Engineer: What surface does this nanobody cover on its target, a bacterial RusA family crossover junction endodeoxyribonuclease?

Analyst: One face of a helix and the loops beside it. All structures and binding changes here are computed, not measured.

Engineer: The target sequence is: MIEFTIPGEPTGKARPVVTKTGAFTPKKTVLYENLVKTVYSGEILDGFLEANIKAYYAIPKSKPKNKKELMKQGVIRPDKKPDCDNVAKIILDALNGIAYADDKQVVRLTVEKWYSDKPRVEVVLSSVLGRCVFNDH

The starting nanobody, numbered sequentially rather than by an antibody scheme, is: EVQLVESGGGLVQAGGSLRLSCAASGSTDNVNQVGWYRQAPGKQRVVVASIFLGVKINYSNSVKGRFTISRDNAKNTVYLQMNSLKPEDTAVYYCWLEFVDLTRYWGQGTQVTVSS

How does the first round, F52R/L102I, look for binding?

Analyst: Poor; predicted binding deteriorates, so the parent sequence, our best so far, stays. Binder Phe52 in CDR2 rests on target Lys37, Thr38 and Ile98, and binder Leu102 in CDR3 on target Val30 and Glu33. The variant has no reliable pose. Arginine near a lysine may be unwelcome, but either edit could be responsible.

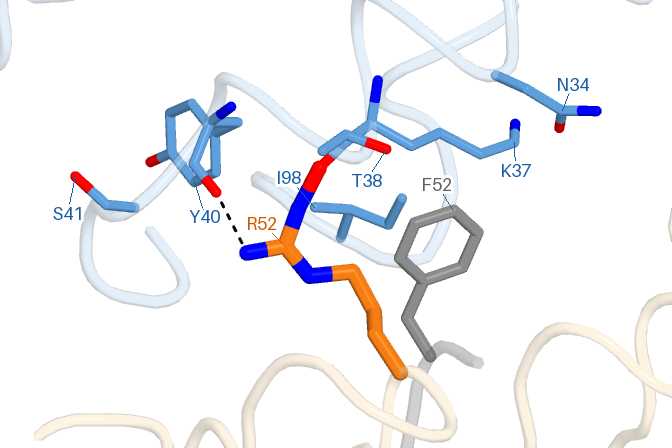
F52R near target Lys37, Thr38 and Ile98, with the old side chain gray, the new one orange and target residues blue. In every panel, a dashed line is a polar contact in that particular model; a bond that most other predictions lack is treated as absent in the text.

Engineer: Would S50K/F52I be considered affinity-maturing?

Analyst: No, it erodes predicted affinity, and no dependable pose emerges. Binder Ser50 in CDR2 only grazes target Gly97. A long, charged lysine may not fit there, while isoleucine lacks the flat ring of binder Phe52.

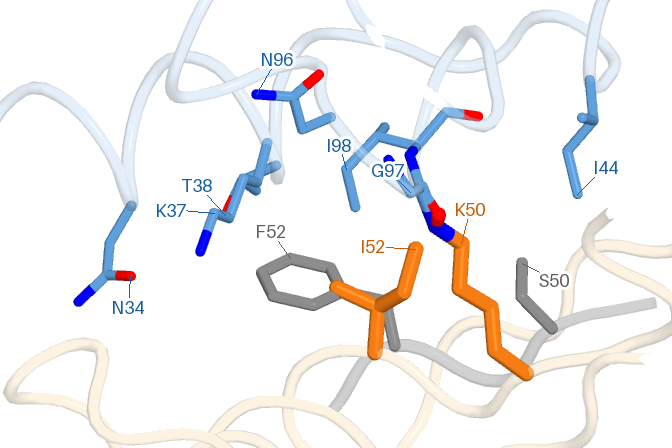
S50K/F52I near target Lys37, Thr38, Gly97 and Ile98.

Engineer: Does N58F/V100M make the binder stickier?

Analyst: Yes, stickier in the prediction, and it becomes the parent sequence. Binder Asn58 in CDR2 touches only target Ile44, whereas phenylalanine also reaches Tyr40 and Ile98, a hydrophobic patch suited to a ring. In CDR3, valine and methionine alike just brush target Val30 and Asn34. The contacts point toward Phe58, though this pair cannot settle the credit.

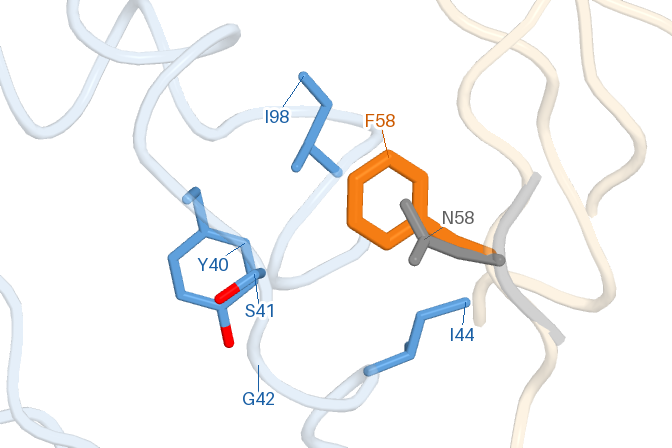
N58F near target Tyr40, Ile44 and Ile98.

Engineer: Does the Q33L variant hold onto the target as well as before?

Analyst: Yes, and even better by prediction, so it is carried forward. Binder Gln33 in CDR1 hydrogen-bonds to the target's Gly97 backbone and leans on Ile98. Leucine gives up the bond but keeps the Ile98 contact, plausibly a better nonpolar match. Binder Arg104 also no longer sits close to the like-charged target Lys37.

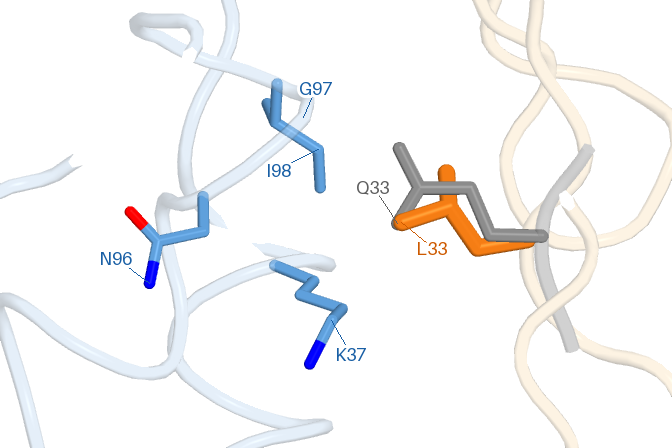
Q33L near target Gly97 and Ile98.

Engineer: What's the likely effect of F58N?

Analyst: Likely a loss in binding, so Phe58 stays. Restoring asparagine keeps target Ile44 but abandons Tyr40 and Ile98. Binder Tyr37, in the framework, and Ser50 also lose hydrogen bonds to the target backbone. This single edit shows that the ring itself matters to the prediction.

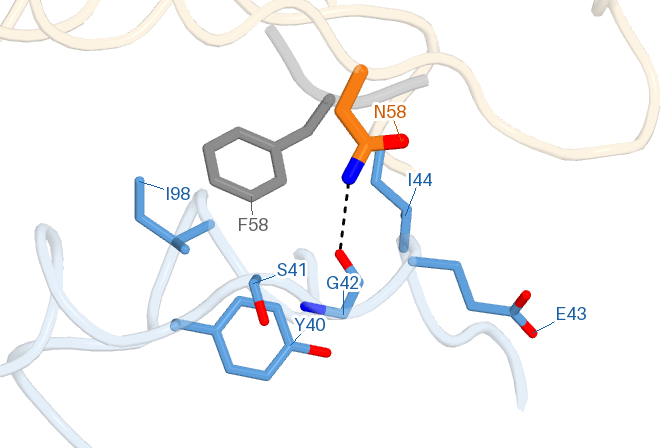
F58N near target Tyr40, Ile44 and Ile98.

Engineer: Is binding lower or higher after L33I/F52H?

Analyst: Lower, as modelled. Binder Ile33 keeps target Ile98 and adds Lys37, while binder His52 meets target Lys37 and Thr38 as phenylalanine does. Binder Arg104 returns near target Lys37. That repulsion or the more polar ring could cost something, but the contacts offer no clear explanation.

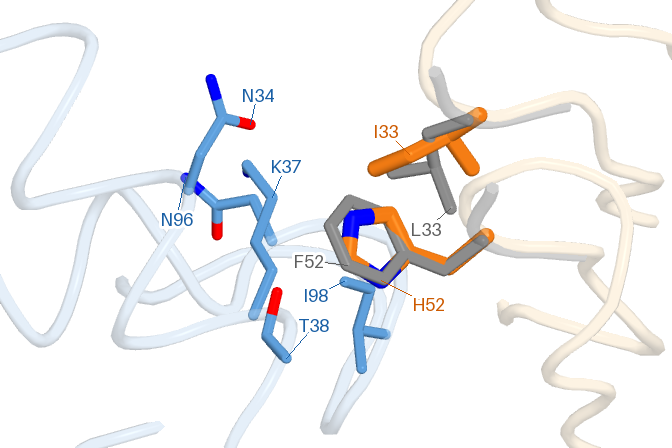
L33I/F52H near target Lys37, Thr38 and Ile98.

Engineer: How does M100I look?

Analyst: Unremarkable, with predicted binding unchanged, so Met100 stays. Either binder residue hydrogen-bonds to target Asn34 through its own backbone, which probably makes the side chain secondary.

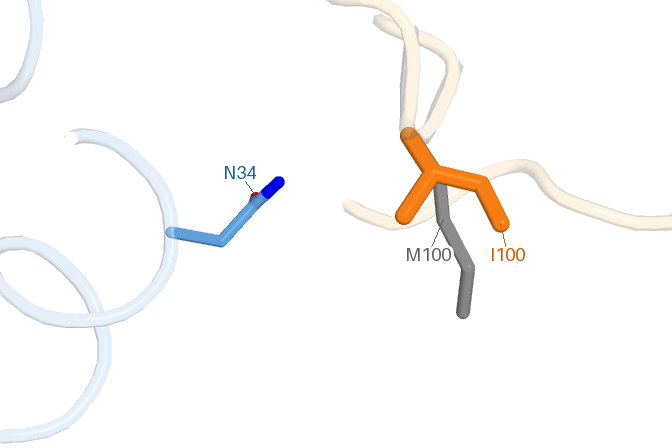
M100I beside target Asn34.

Engineer: Would L102K mature affinity?

Analyst: No, computed affinity stays flat, and leucine is kept. Binder Leu102 lies against target Val30 and Glu33. Lysine instead forms a salt bridge with Glu33, but approaches the target's positive Lys13 and Lys37. The attraction may be offset by repulsion and lost packing.

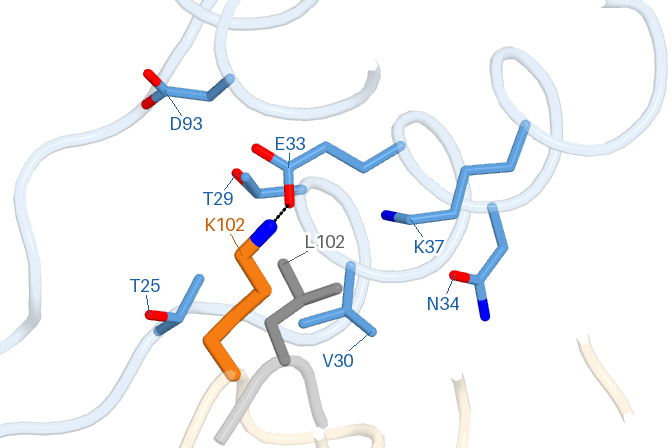
L102K near target Val30, Glu33 and Lys37.

Engineer: Does R104T make it stickier?

Analyst: No, it is predicted to be about equally sticky, and the parent sequence stands. Binder Arg104 in CDR3 hydrogen-bonds to the target's Asn96 backbone, while threonine makes no lasting contact. That bond appears dispensable.

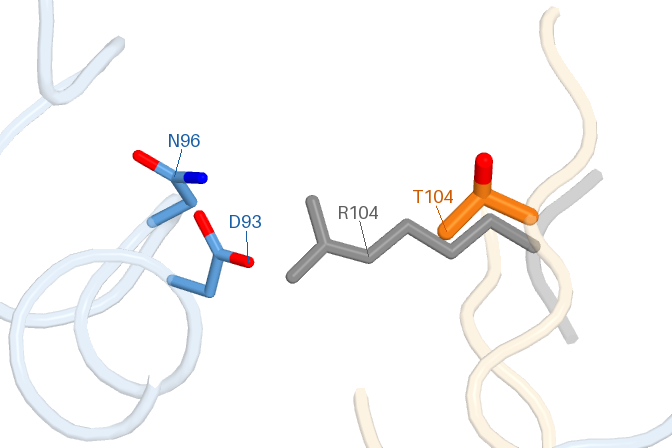
R104T near target Asp93 and Asn96.

Engineer: Does the F52H/L102A variant hold on as well?

Analyst: No, it is expected to hold on less well. Binder His52 retains target Lys37 and Thr38, but the short Ala102 loses hold of target Val30 and Glu33. Histidine has now appeared in two weaker pairs, though never alone, so both edits remain suspects.

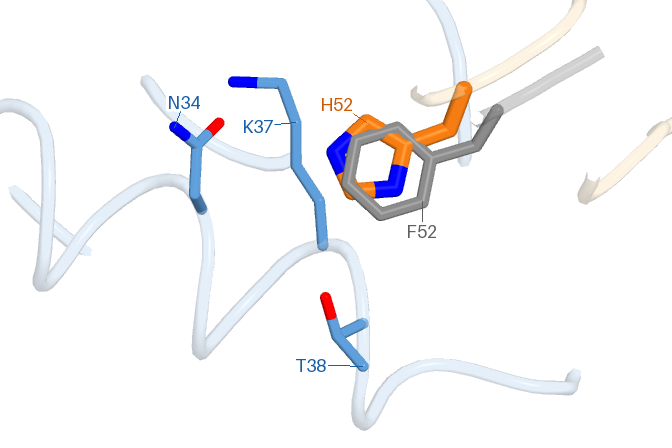
F52H near target Asn34, Lys37 and Thr38.

Engineer: What's the likely effect of S50D/Y59G?

Analyst: Likely a large loss in binding, with no trustworthy pose. In the parent sequence, Ser50 hydrogen-bonds to the target's Gly97 backbone, and Tyr59 in CDR2 skims target Ile44. Aspartate could bury a charge against that backbone, and glycine could loosen the binder's strand.

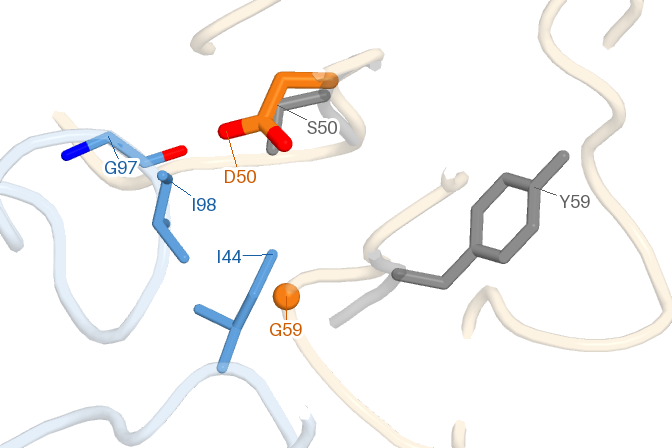
S50D/Y59G laid onto the parent sequence's pose, near target Ile44, Gly97 and Ile98.

Engineer: Is binding lower or higher after F52R/R104L?

Analyst: Far lower in the prediction, and the pose is uncertain. The edits remove the binder's ring from target Lys37 and Thr38 and the arginine that bonds to target Asn96. Since threonine can replace that arginine, I suspect Arg52, although Leu104 is untested alone.

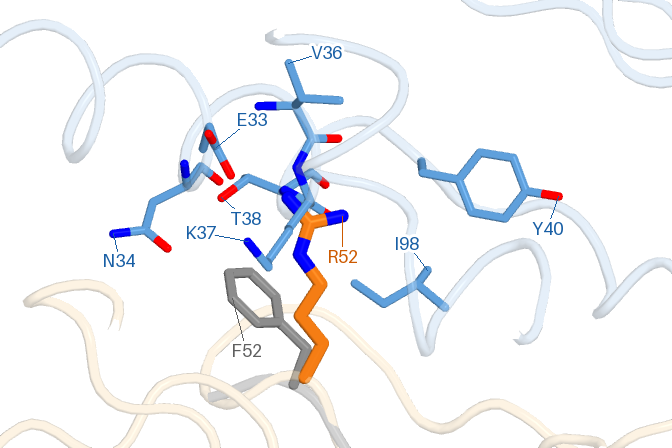
F52R laid onto the parent sequence's pose, near target Lys37 and Thr38.

Engineer: How does L102T/R104Y look?

Analyst: Poor; modelled binding deteriorates. Binder Thr102 leaves target Val30 and Glu33 and only brushes Thr25, while binder Tyr104 finds no stable partner. Binder Tyr37 also loses target Gly97. As with alanine, position 102 may be too short, though the companion edit clouds that inference.

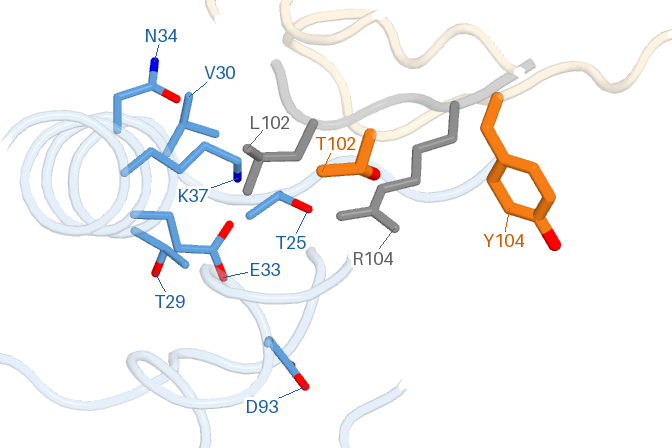
L102T/R104Y near target Thr25, Val30, Glu33 and Asp93.

Engineer: Would K56F/W96T be an affinity-maturing change?

Analyst: No, it sharply erodes predicted affinity and leaves no convincing pose. Binder Lys56 in CDR2 hydrogen-bonds to the backbone of target Thr38 and Tyr40, at the helix end, which a phenylalanine side chain cannot do. Threonine also removes the broad ring of binder Trp96, in CDR3, from target Gly97. Either loss could matter.

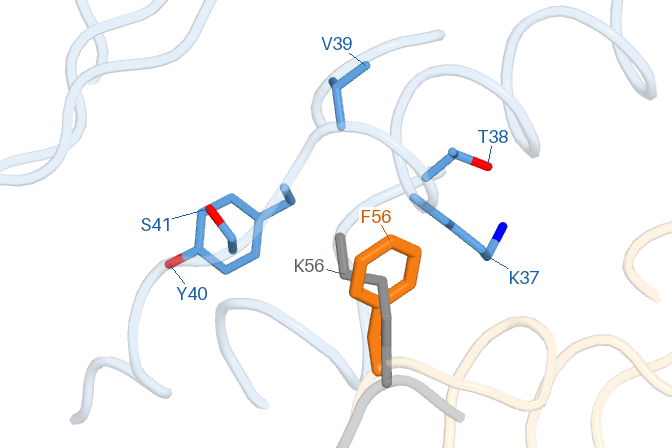
K56F laid onto the parent sequence's pose, near target Lys37, Thr38 and Tyr40.

Engineer: Does I57K/R104T make the binder stickier?

Analyst: Yes, stickier as computed, and it becomes the parent sequence. Neither Lys57 in CDR2 nor Thr104 steadily touches the target. Binder Tyr59 gains a backbone-to-backbone hydrogen bond with target Ile44, while binder Tyr37 loses target Gly97 and binder Asn61 loses target Glu43. R104T alone is neutral, so Lys57 probably contributes indirectly, by itself or through the combination.

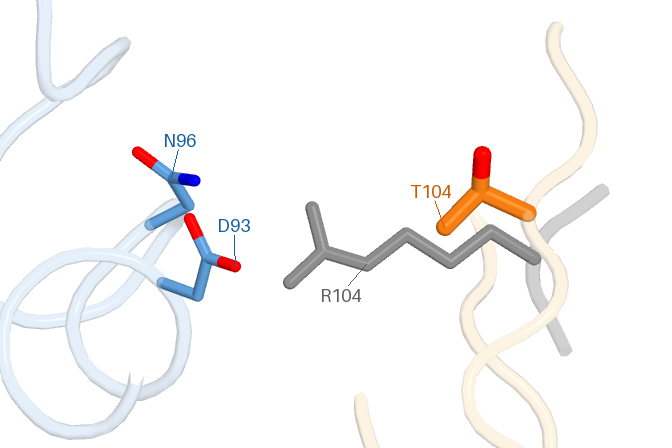
R104T near target Asp93 and Asn96.

Engineer: Does the K56W/W96L variant still hold on as well?

Analyst: No, its predicted hold is much weaker, without a credible pose. Binder Lys56 now bonds to the backbone of target Lys37, Thr38 and Tyr40, and bulky tryptophan is unlikely to reproduce that. Binder Trp96 only grazes target Asn96 and Gly97, but may support the binder's own structure. Again the two effects are inseparable.

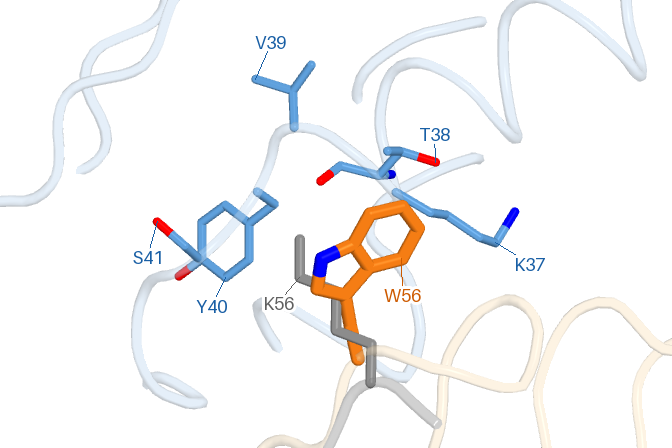
K56W laid onto the parent sequence's pose, near target Lys37, Thr38 and Tyr40.

Engineer: What's the likely effect of D101Y/L102M?

Analyst: Likely no real change in binding, so neither edit is kept. Binder Asp101 in CDR3 skims target Thr25, and tyrosine adds only a light touch on Val30. Binder Met102 preserves leucine's contacts with target Val30 and Glu33, as suits another long nonpolar side chain.

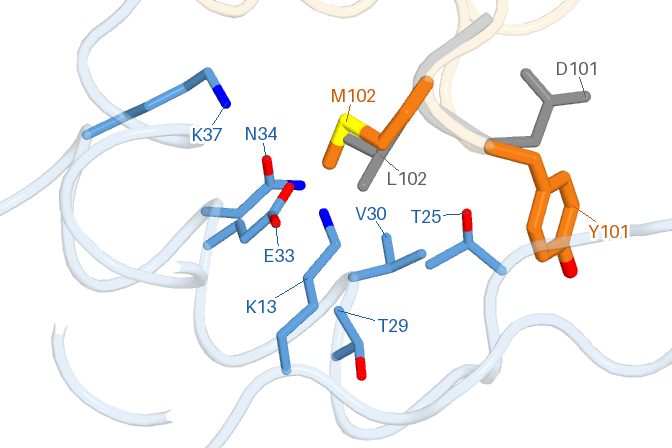
D101Y/L102M near target Thr25, Val30 and Glu33.

Engineer: Which design is best overall?

Analyst: The one carrying Q33L/I57K/N58F/V100M/R104T, predicted to bind far better than the start, with a confidently modelled interface. Its sequence is: EVQLVESGGGLVQAGGSLRLSCAASGSTDNVNLVGWYRQAPGKQRVVVASIFLGVKKFYSNSVKGRFTISRDNAKNTVYLQMNSLKPEDTAVYYCWLEFMDLTTYWGQGTQVTVSS

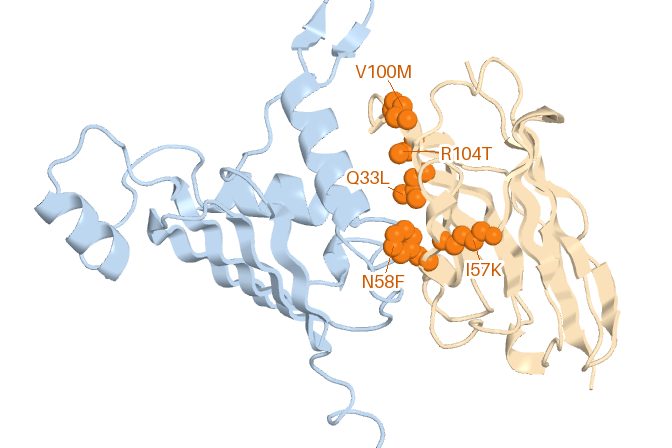
The whole final complex, with the target pale blue, the binder pale orange and side chains that differ from the start as orange spheres.

Engineer: So what does this target want from a binder?

Analyst: The predictions favor hydrophobic cover around target Ile98: binder Phe58 spanning Tyr40, Ile44 and Ile98, and binder Leu33 against Gly97 and Ile98. These have the clearest support, from single edits.

Along the helix, they favor binder Phe52 on target Lys37 and Thr38, binder Lys56 bonding to the backbone at the helix end, and a long side chain at binder 102, where leucine, methionine and lysine all serve. They also favor keeping the binder's small Ser50 by target Gly97, along with Tyr59 and Trp96, though evidence for those three comes from paired edits. Binder Asn32 bonding to target Asn34 and binder Glu98 pairing with target Lys37 persist, but are untested. Binder positions 100, 101 and 104 tolerate some change, and Lys57 is favored alongside Thr104.

The edits to avoid, all from pairs predicted to bind worse, are a charge at binder 50, replacing Phe52, glycine at 59, aromatics at 56 with a smaller residue at 96, and short side chains at 102.